# Side-chain replacements in a minibinder against a Streptomyces LysR family regulator

The starting design is a helical minibinder of 80 residues that rests its first two helices against the target, a LysR family transcriptional regulator from Streptomyces.

Target sequence: MTLTFTTLGPEGSCHENAVRNYLAFQGIGDDAKIDLTIDLHEGLERVRRSESDYLVQCSAHPEVHLLTERYFEEVHVVDTFIHPTKELVLLSRADVERPRSIGLVPATAGYVDVSQWEEVVPVASKPVVGAGLLAGAYESGLTHLEYLEKSDGALRLDRYIGAVTTTWVVYGRRPRFSGDVIGTKCRAYLLGEDV

Starting binder sequence: SNRKLTKLEAFQLFQEAAKYVDSGDFGAFIDAMLDFKAAGGDTLDDVLDSLKDFFDTLPDGGELFDKAADSVTDLFNEFN

In silico complex, binder last:
């Protein structure tokens, strides 16, 4: 009776946040649990082997096409939804006027001019960026806005970057497509008639 | 092993160990790293002690710690 939705971790990830809101939207939050993995290919295997029921991933993930194609006869796209990412910000140590190092997930490097820092420290995930910044491993970090509040004054906000509205793909074992488009009807929006 | 680590070096050692941590244990692992910093740890032995304490809370922790400790020690040697 309890459904398992696998998505990318760690705890606090954009994926976890999007899945939690998706389950609430579907009205099944009490009927499902979220399973976190650091390897979406292993998550896909869990679904294929019936160890999990669904996999959810952000469409902006660099390898999304590989997950869609790998087991396409056994694991299918069954839904997609629109949800923003968590808010991305540039935070710095409050006691450092001119930060000389920045921790970031490499995929986010394009949001800043990294030449403004003498050292760029690659980090595995945004929650880890936040932890390293709190630990003083580097002086700036590209991470989630929540780390500002969690810092209890140790960090300052240098730049608000924002959240990206994106799509999320839900994969499952039972095919849902049967020849007709599955999607949200939004004709009035498309024609500009809902202003 | 008794050489003082920079904060970045200590963080890099913990990030190396994170490769051996399941996503369900990751929150507790981050807490262990922050506790290490709060306790004023600054040597390889301090890092390894903190990692051992963390991995001892896991069912297969002894084997995972051995792998993490080897990888962390190798990275530490590369700092020199």
């Amino acid at each position: 009776m309890t459904l398992t939705f696998t998505t990318l971790g760690p705890e606090g990830s954009c994926h976890e946040n999007a899945v939690r809101n998706y389950l609430a939207f579907q009205g099944i939050g009490d009927d499902a649990k979220i399973d976190l993995t650091i390897d979406l290919h292993e998550g896909l295997e869990r679904v294929r082997r019936s160890e999990s029921d669904y996999l959810v991933q952000c469409s902006a993930h660099p390898e999304v096409h590989l997950l869609t194609e790998r087991y396409f006869e056994e694991v299918h796209v069954v839904d997609t939804f629109i949800h923003p990412t968590k808010e991305l910000v540039l935070l710095s140590r409050a006691d450092v006027e001119r930060p000389r190092s920045i921790g970031l997930v490499p995929a986010t490097a394009g949001y800043v001019d990294v030449s403004q820092w003498e050292e760029v420290v690659p980090v595995a995930s945004k929650p880890v960026v936040g932890a390293g910044l709190l630990a003083g491993a580097y002086e700036s970090g590209l991470t989630h806005l929540e780390y500002l509040e969690k810092s209890d004054g140790a960090l300052r906000l240098d730049r608000y970057i924002g959240a990206v509205t994106t799509t999320w793909v839900v994969y499952g074992r039972r095919p849902r497509f049967s020849g007709d488009v599955i999607g949200t009807k939004c004709r009035a929006y498309l024609l500009g008639e809902d202003v | 092993s008794n050489r003082k680590l920079t904060k970045l070096e200590a963080f890099q050692l913990f990030q190396e160990a994170a490769k051996y941590v399941d996503s369900g244990d990751f929150g507790a692992f981050i807490d262990a790293m922050l506790d290490f910093k709060a306790a004023g740890g600054d040597t390889l032995d301090d890092v390894l002690d903190s990692l051992k304490d963390f991995f001892d809370t896991l069912p297969d922790g002894g084997e995972l710690f051995d792998k993490a400790a080897d990888s962390v020690t190798d990275l530490f040697n590369e700092f020199n």

Nothing here has been tested at the bench: structures and effects on binding alike are computed predictions.

On binder helix 1, F11 sits in a largely hydrophobic patch of the target, flanked by K7, L8 and Q15. Helix 2 stretches from S23, beside target L36, to K37, beside target L134 and A135. Each mutant is made from, and compared with, the best design so far, called the baseline.

## Q15V

Binder Q15 lies against target V123 and hydrogen-bonds to the backbone of A124. What happens when valine takes its place?

The replacement is predicted to be harmful and is set aside. The mutant cannot be placed reliably on the target. Valine's side chain cannot form hydrogen bonds, so losing the link to A124 is a plausible cause.

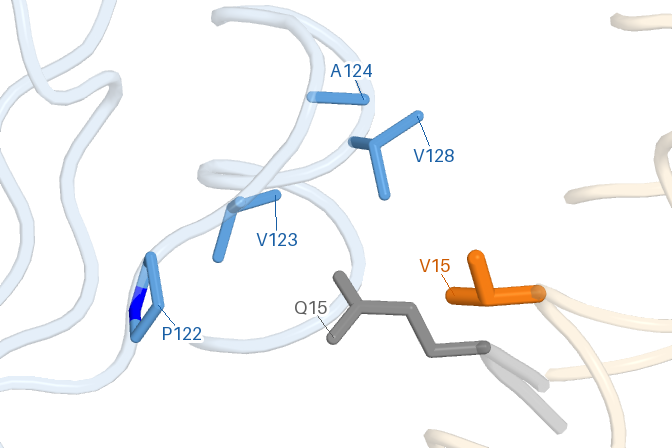
Q15V near target P122, V123, A124 and V128, with the old side chain gray, the new one orange and target residues blue. The close-ups each come from a single predicted structure, whose polar contacts are dashed; the description keeps to bonds found in a majority of the models.

## S23A

Binder S23, early in helix 2, touches target L36. Does removing its hydroxyl with S23A matter?

The change is predicted to be harmless but brings no gain, so the baseline keeps serine. Alanine still touches L36, which suggests that the hydroxyl contributes little.

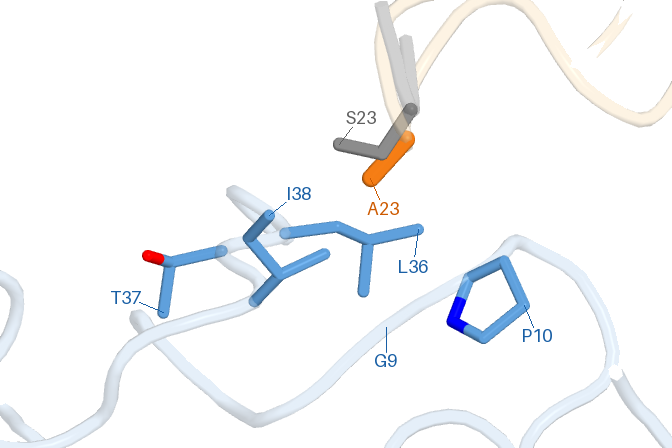
S23A beside target P10, L36, T37 and I38.

## K7W, F11V and M33L

Binder K7 touches target G136, F11 nestles among target V123, V128, G132, A137 and Y138, and M33 meets target A131. How does a mutant with tryptophan, valine and leucine in these respective places fare?

It is expected to be a weaker binder and is dropped. Its position on the target is uncertain. Shrinking F11 may leave the hydrophobic patch underfilled, but this mutant cannot separate the three effects.

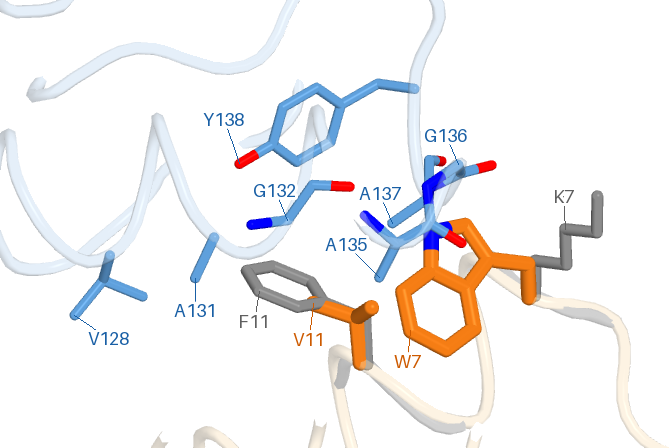
F11V and K7W laid onto the earlier design's pose, near target V128, G132, G136 and Y138.

## K7Y

On helix 1, binder K7 leans on target G136. What if this residue alone becomes tyrosine?

A weaker binder is expected, and lysine stays. No dependable bound arrangement emerges, so contacts cannot explain the loss. Perhaps a rigid ring fits this spot less easily than a flexible lysine chain.

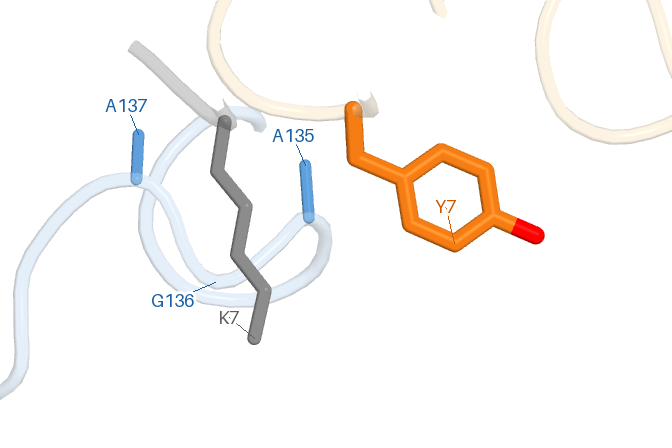
K7Y next to target A135, G136 and A137.

## F11T

The ring of binder F11 spans the target patch from V123 and V128 to Y138. What does a small, polar threonine do here?

F11T is predicted to be harmful and is not kept. The modelled complex is too uncertain to supply new contacts. Threonine probably cannot cover the nonpolar surface that phenylalanine buries.

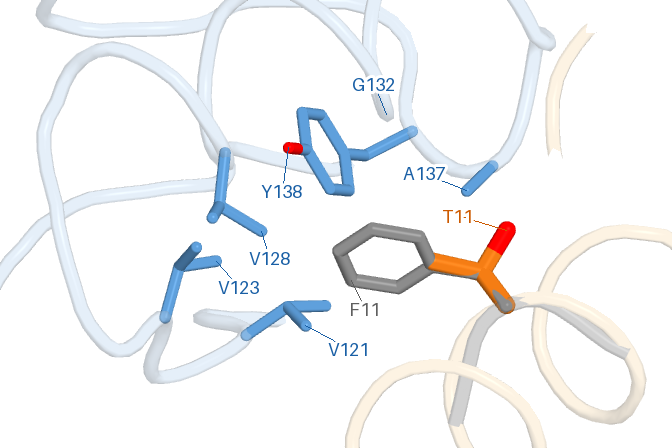
F11T superimposed on the earlier design's pose, among target V123, V128, G132, A137 and Y138.

## S23Y

Binder S23 offers only a small side chain to target L36. How does a much larger tyrosine compare?

Predicted binding is about the same, and the baseline stands. The tyrosine reaches target G9, P10, T37 and I38 as well as L36. The wider contact brings no evident benefit, so touching more residues need not improve a design.

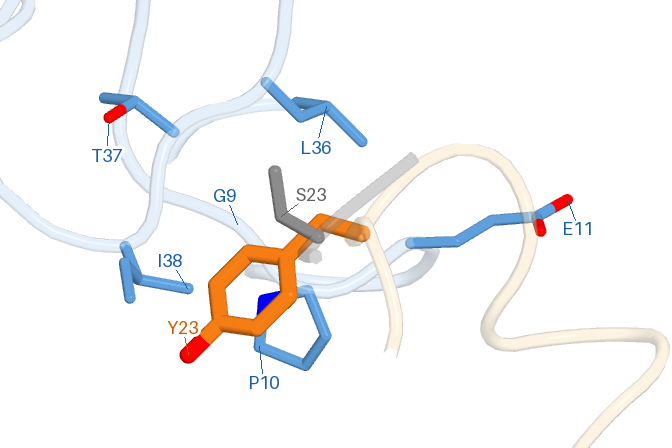
S23Y with target G9, P10, L36, T37 and I38.

## S23H

What follows if binder S23, against target L36, instead becomes histidine, with its smaller polar ring?

This replacement is predicted to be harmless, with no advantage to carry forward. Histidine rests on L36 as serine does. The position appears tolerant of both size and polarity.

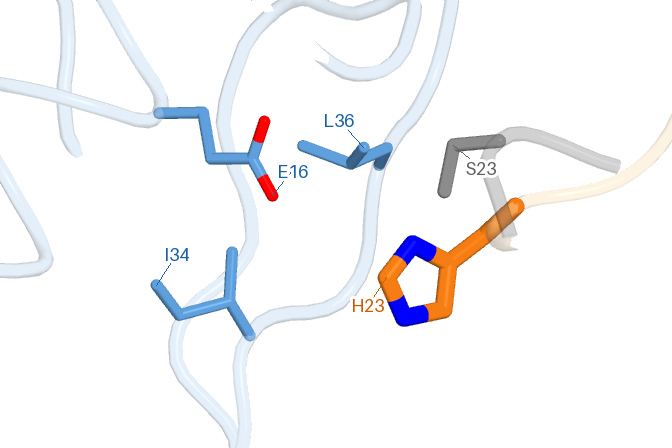
S23H near target E16, I34 and L36, with the old binder laid onto the new pose.

## G27N

Binder G27, in helix 2, only grazes target E11. What comes of giving it an asparagine side chain?

The mutant is expected to bind about as well as the baseline, so glycine remains. N27 lies against E11 and forms both side-chain and backbone hydrogen bonds with it. These may only repay the cost of stripping water from the polar groups.

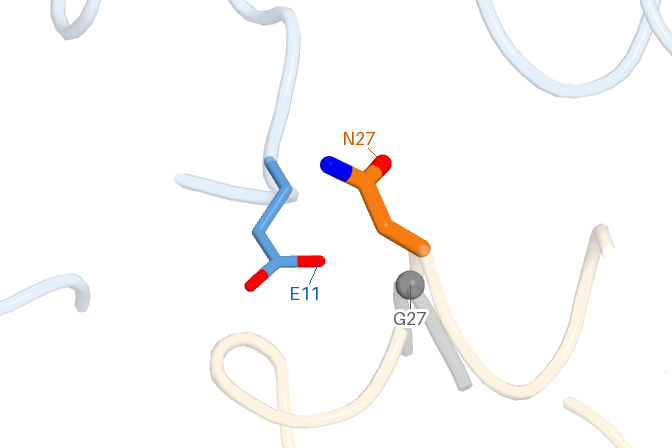
G27N beside target E11.

## K37F

Binder K37, on helix 2, touches target A135, hydrogen-bonds to the backbone of L134 and sits near the positive charge of target R93. What is the effect of phenylalanine here?

The mutant is expected to be a far stronger binder and becomes the baseline. F37 rests on A135, giving up the hydrogen bond but also ending the like-charge encounter with R93. Relief of repulsion and a better nonpolar fit may both contribute.

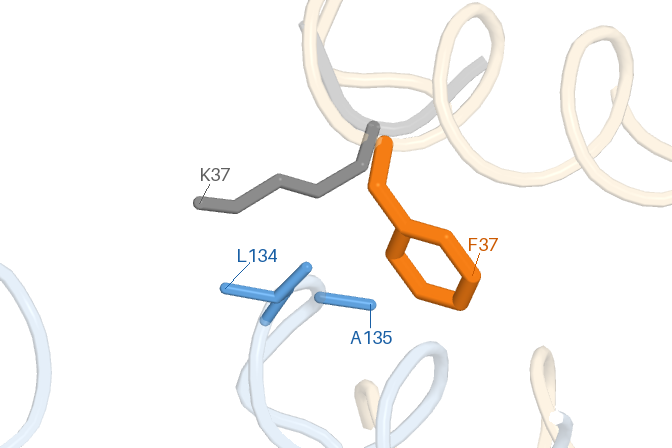
K37F against target L134 and A135.

## F11R

Binder F11 still occupies the patch formed by target V123, V128, G132, A137 and Y138. How does the long, charged side chain of arginine fare there?

F11R is predicted to be very harmful, and phenylalanine is retained. The mutant has no trustworthy placement. Burying a charge in this patch is probably costly, and together with F11T the result suggests a need for nonpolar bulk.

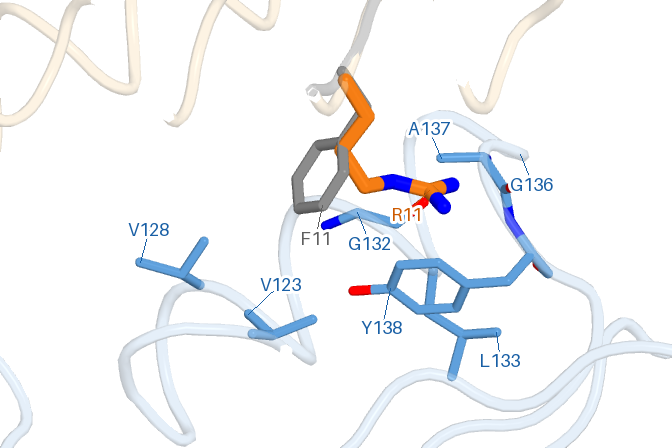
F11R overlaid on the earlier design's pose, with target V123, V128, G132, A137 and Y138.

## G24N

Binder G24, near the beginning of helix 2, has no consistent contact with the target. Does asparagine change anything?

The replacement is predicted to be helpful and joins K37F in the baseline. N24 hydrogen-bonds to target D35 and to the backbone of L36, and also lies against L36. Elsewhere, binder Q15 gains a hydrogen bond to the backbone of target P122, while binder S23 loses one to the L36 backbone. The new amide seems well placed to fasten helix 2 to this target strand.

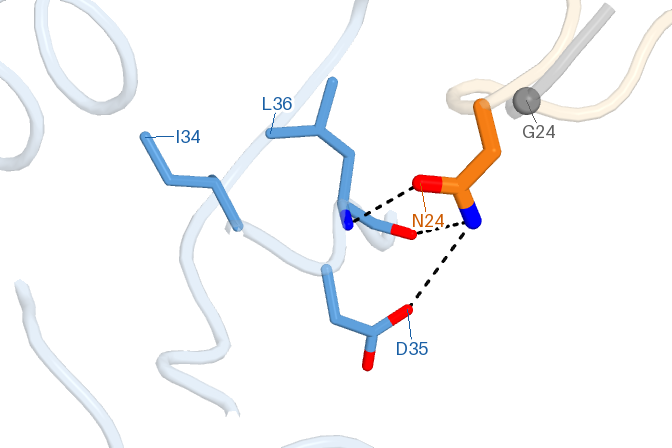
G24N alongside target I34, D35 and L36.

## S23A beside N24

In the current baseline, binder S23 touches target L36 and T37. Does alanine behave differently with asparagine next door?

Again S23A is predicted to be harmless, and the baseline is unchanged. A23 touches the same residues, so the hydroxyl still appears dispensable.

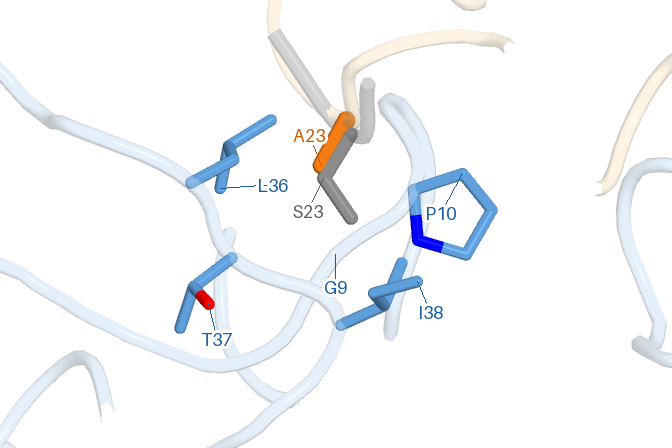
S23A near target P10, L36, T37 and I38.

## A18L, S23A and F26Q

Binder A18, on helix 1, makes no lasting target contact, and S23 touches target L36 and T37. Binder F26 lies against target P10 and V128 and has a backbone hydrogen bond to E11. What happens when they become leucine, alanine and glutamine, respectively?

A stronger binder is expected, and all three replacements enter the baseline. L18 just brushes target A124 and V128, A23 keeps serine's contacts, and Q26 retains only P10. Binder I30 shifts from target A131 to P127 and V128, and binder G27 loses a backbone hydrogen bond to target E11.

The gain may reflect a resettling of helix 2, though the contacts do not clearly explain it. S23A alone makes no predicted difference, and neither A18L nor F26Q can be credited individually.

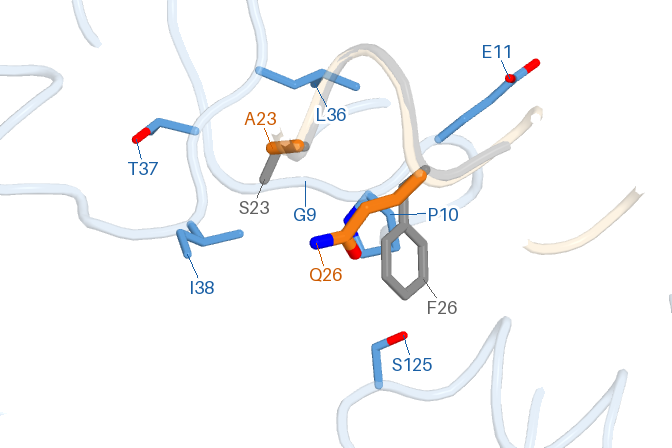
S23A and F26Q with target P10, E11, L36 and T37.

## N24L

Binder N24 hydrogen-bonds to target D35 and the backbone of L36, while also resting on L36. How does leucine, similar in size but nonpolar, compare?

N24L is predicted to be harmful, so asparagine stays. Leucine keeps the contact with L36 but loses the hydrogen bonds. This supports the inference that the amide matters beyond simply filling space.

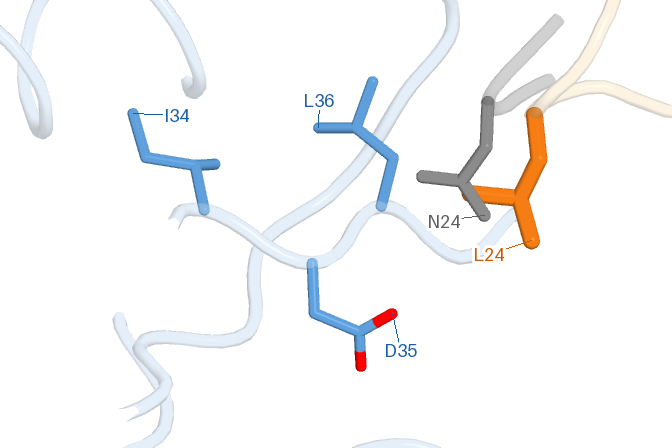
N24L beside target I34, D35 and L36.

## L8H, F11I and D22P

Binder L8 touches target V121, F11 covers the patch around target V128 and Y138, and D22, in a loop, skims target L36 and R46. What results from histidine, isoleucine and proline at these respective positions?

The mutant is expected to be a far weaker binder and is discarded. How it would sit on the target is unclear. Losing the F11 ring is a reasonable suspect given the other replacements there, but histidine or a proline-stiffened loop could also contribute.

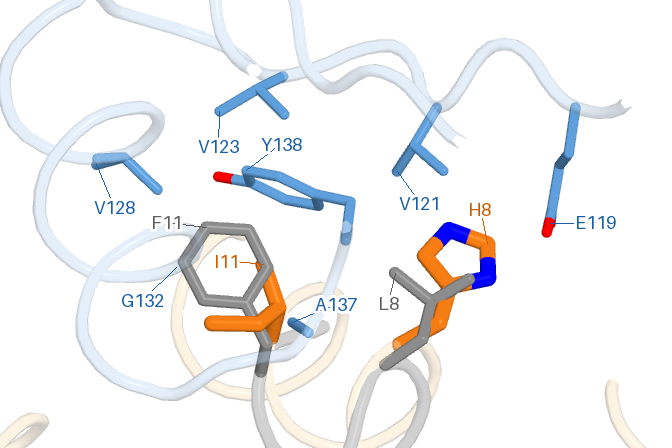
F11I and L8H near target V121, V123, V128 and Y138.

## L8E

Binder L8, on helix 1, makes a nonpolar contact with target V121. What does negatively charged glutamate do in its place?

The replacement is predicted to be harmless, though without a gain it is not adopted. E8 loses the V121 contact and lies near the like charge of target E119. The contacts do not explain this tolerance, although exposure to water might soften the repulsion.

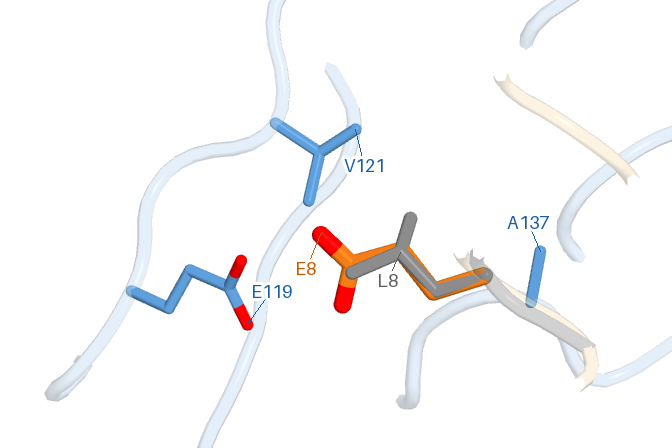
L8E with target E119, V121 and A137.

## D66S

Binder D66, on helix 4, has no regular partner on the target. Does exchanging it for serine affect the design?

Predicted binding is essentially unchanged, and aspartate remains. S66 does not engage the target either, as expected for a position outside the interface.

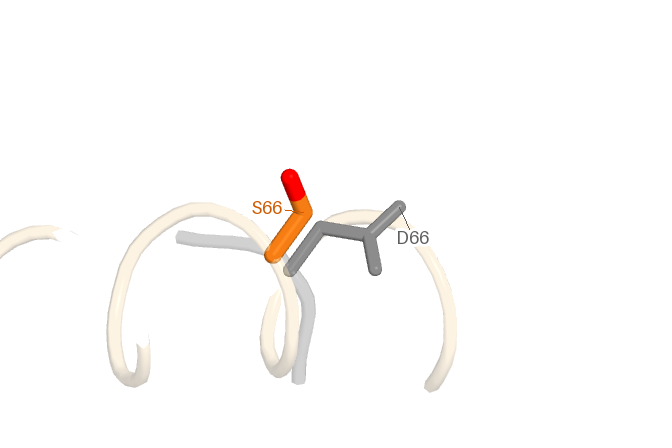
D66S, with no target residue near enough to be drawn.

## The resulting design

The best design overall carries A18L, S23A, G24N, F26Q and K37F. It is expected to be a far stronger binder than the starting design, and its interface is modelled with confidence.

Final binder sequence: SNRKLTKLEAFQLFQEALKYVDANDQGAFIDAMLDFFAAGGDTLDDVLDSLKDFFDTLPDGGELFDKAADSVTDLFNEFN

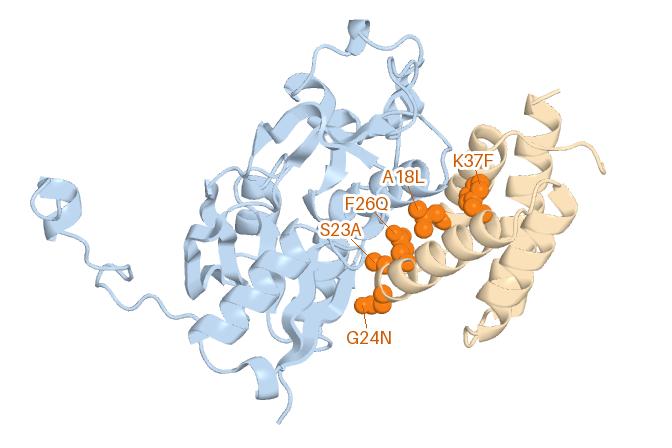
The whole final complex, with the target pale blue, the binder pale orange and side chains that differ from the start as orange spheres.

## What this target wants from a binder

On binder helix 1, the predictions favor phenylalanine at position 11, covering target V123, V128, G132, A137 and Y138. They also favor glutamine at 15, hydrogen-bonding to the target backbone at P122 and A124, and lysine over tyrosine at 7.

On helix 2, they favor asparagine at 24, bonding to target D35 and L36, and phenylalanine over lysine at 37, against target A135. Binder I30 and L34 supply nonpolar contacts between those sites, though neither is varied here. Binder L18, A23 and Q26 are supported only as a set.

The predictions argue against small polar or charged side chains at 11, nonpolar substitutes for the amides at 15 and 24, and probably a positive charge near target R93. Binder positions 8, 23, 27 and 66 tolerate the single replacements tried, but extra contacts at 23 or 27 bring no predicted gain.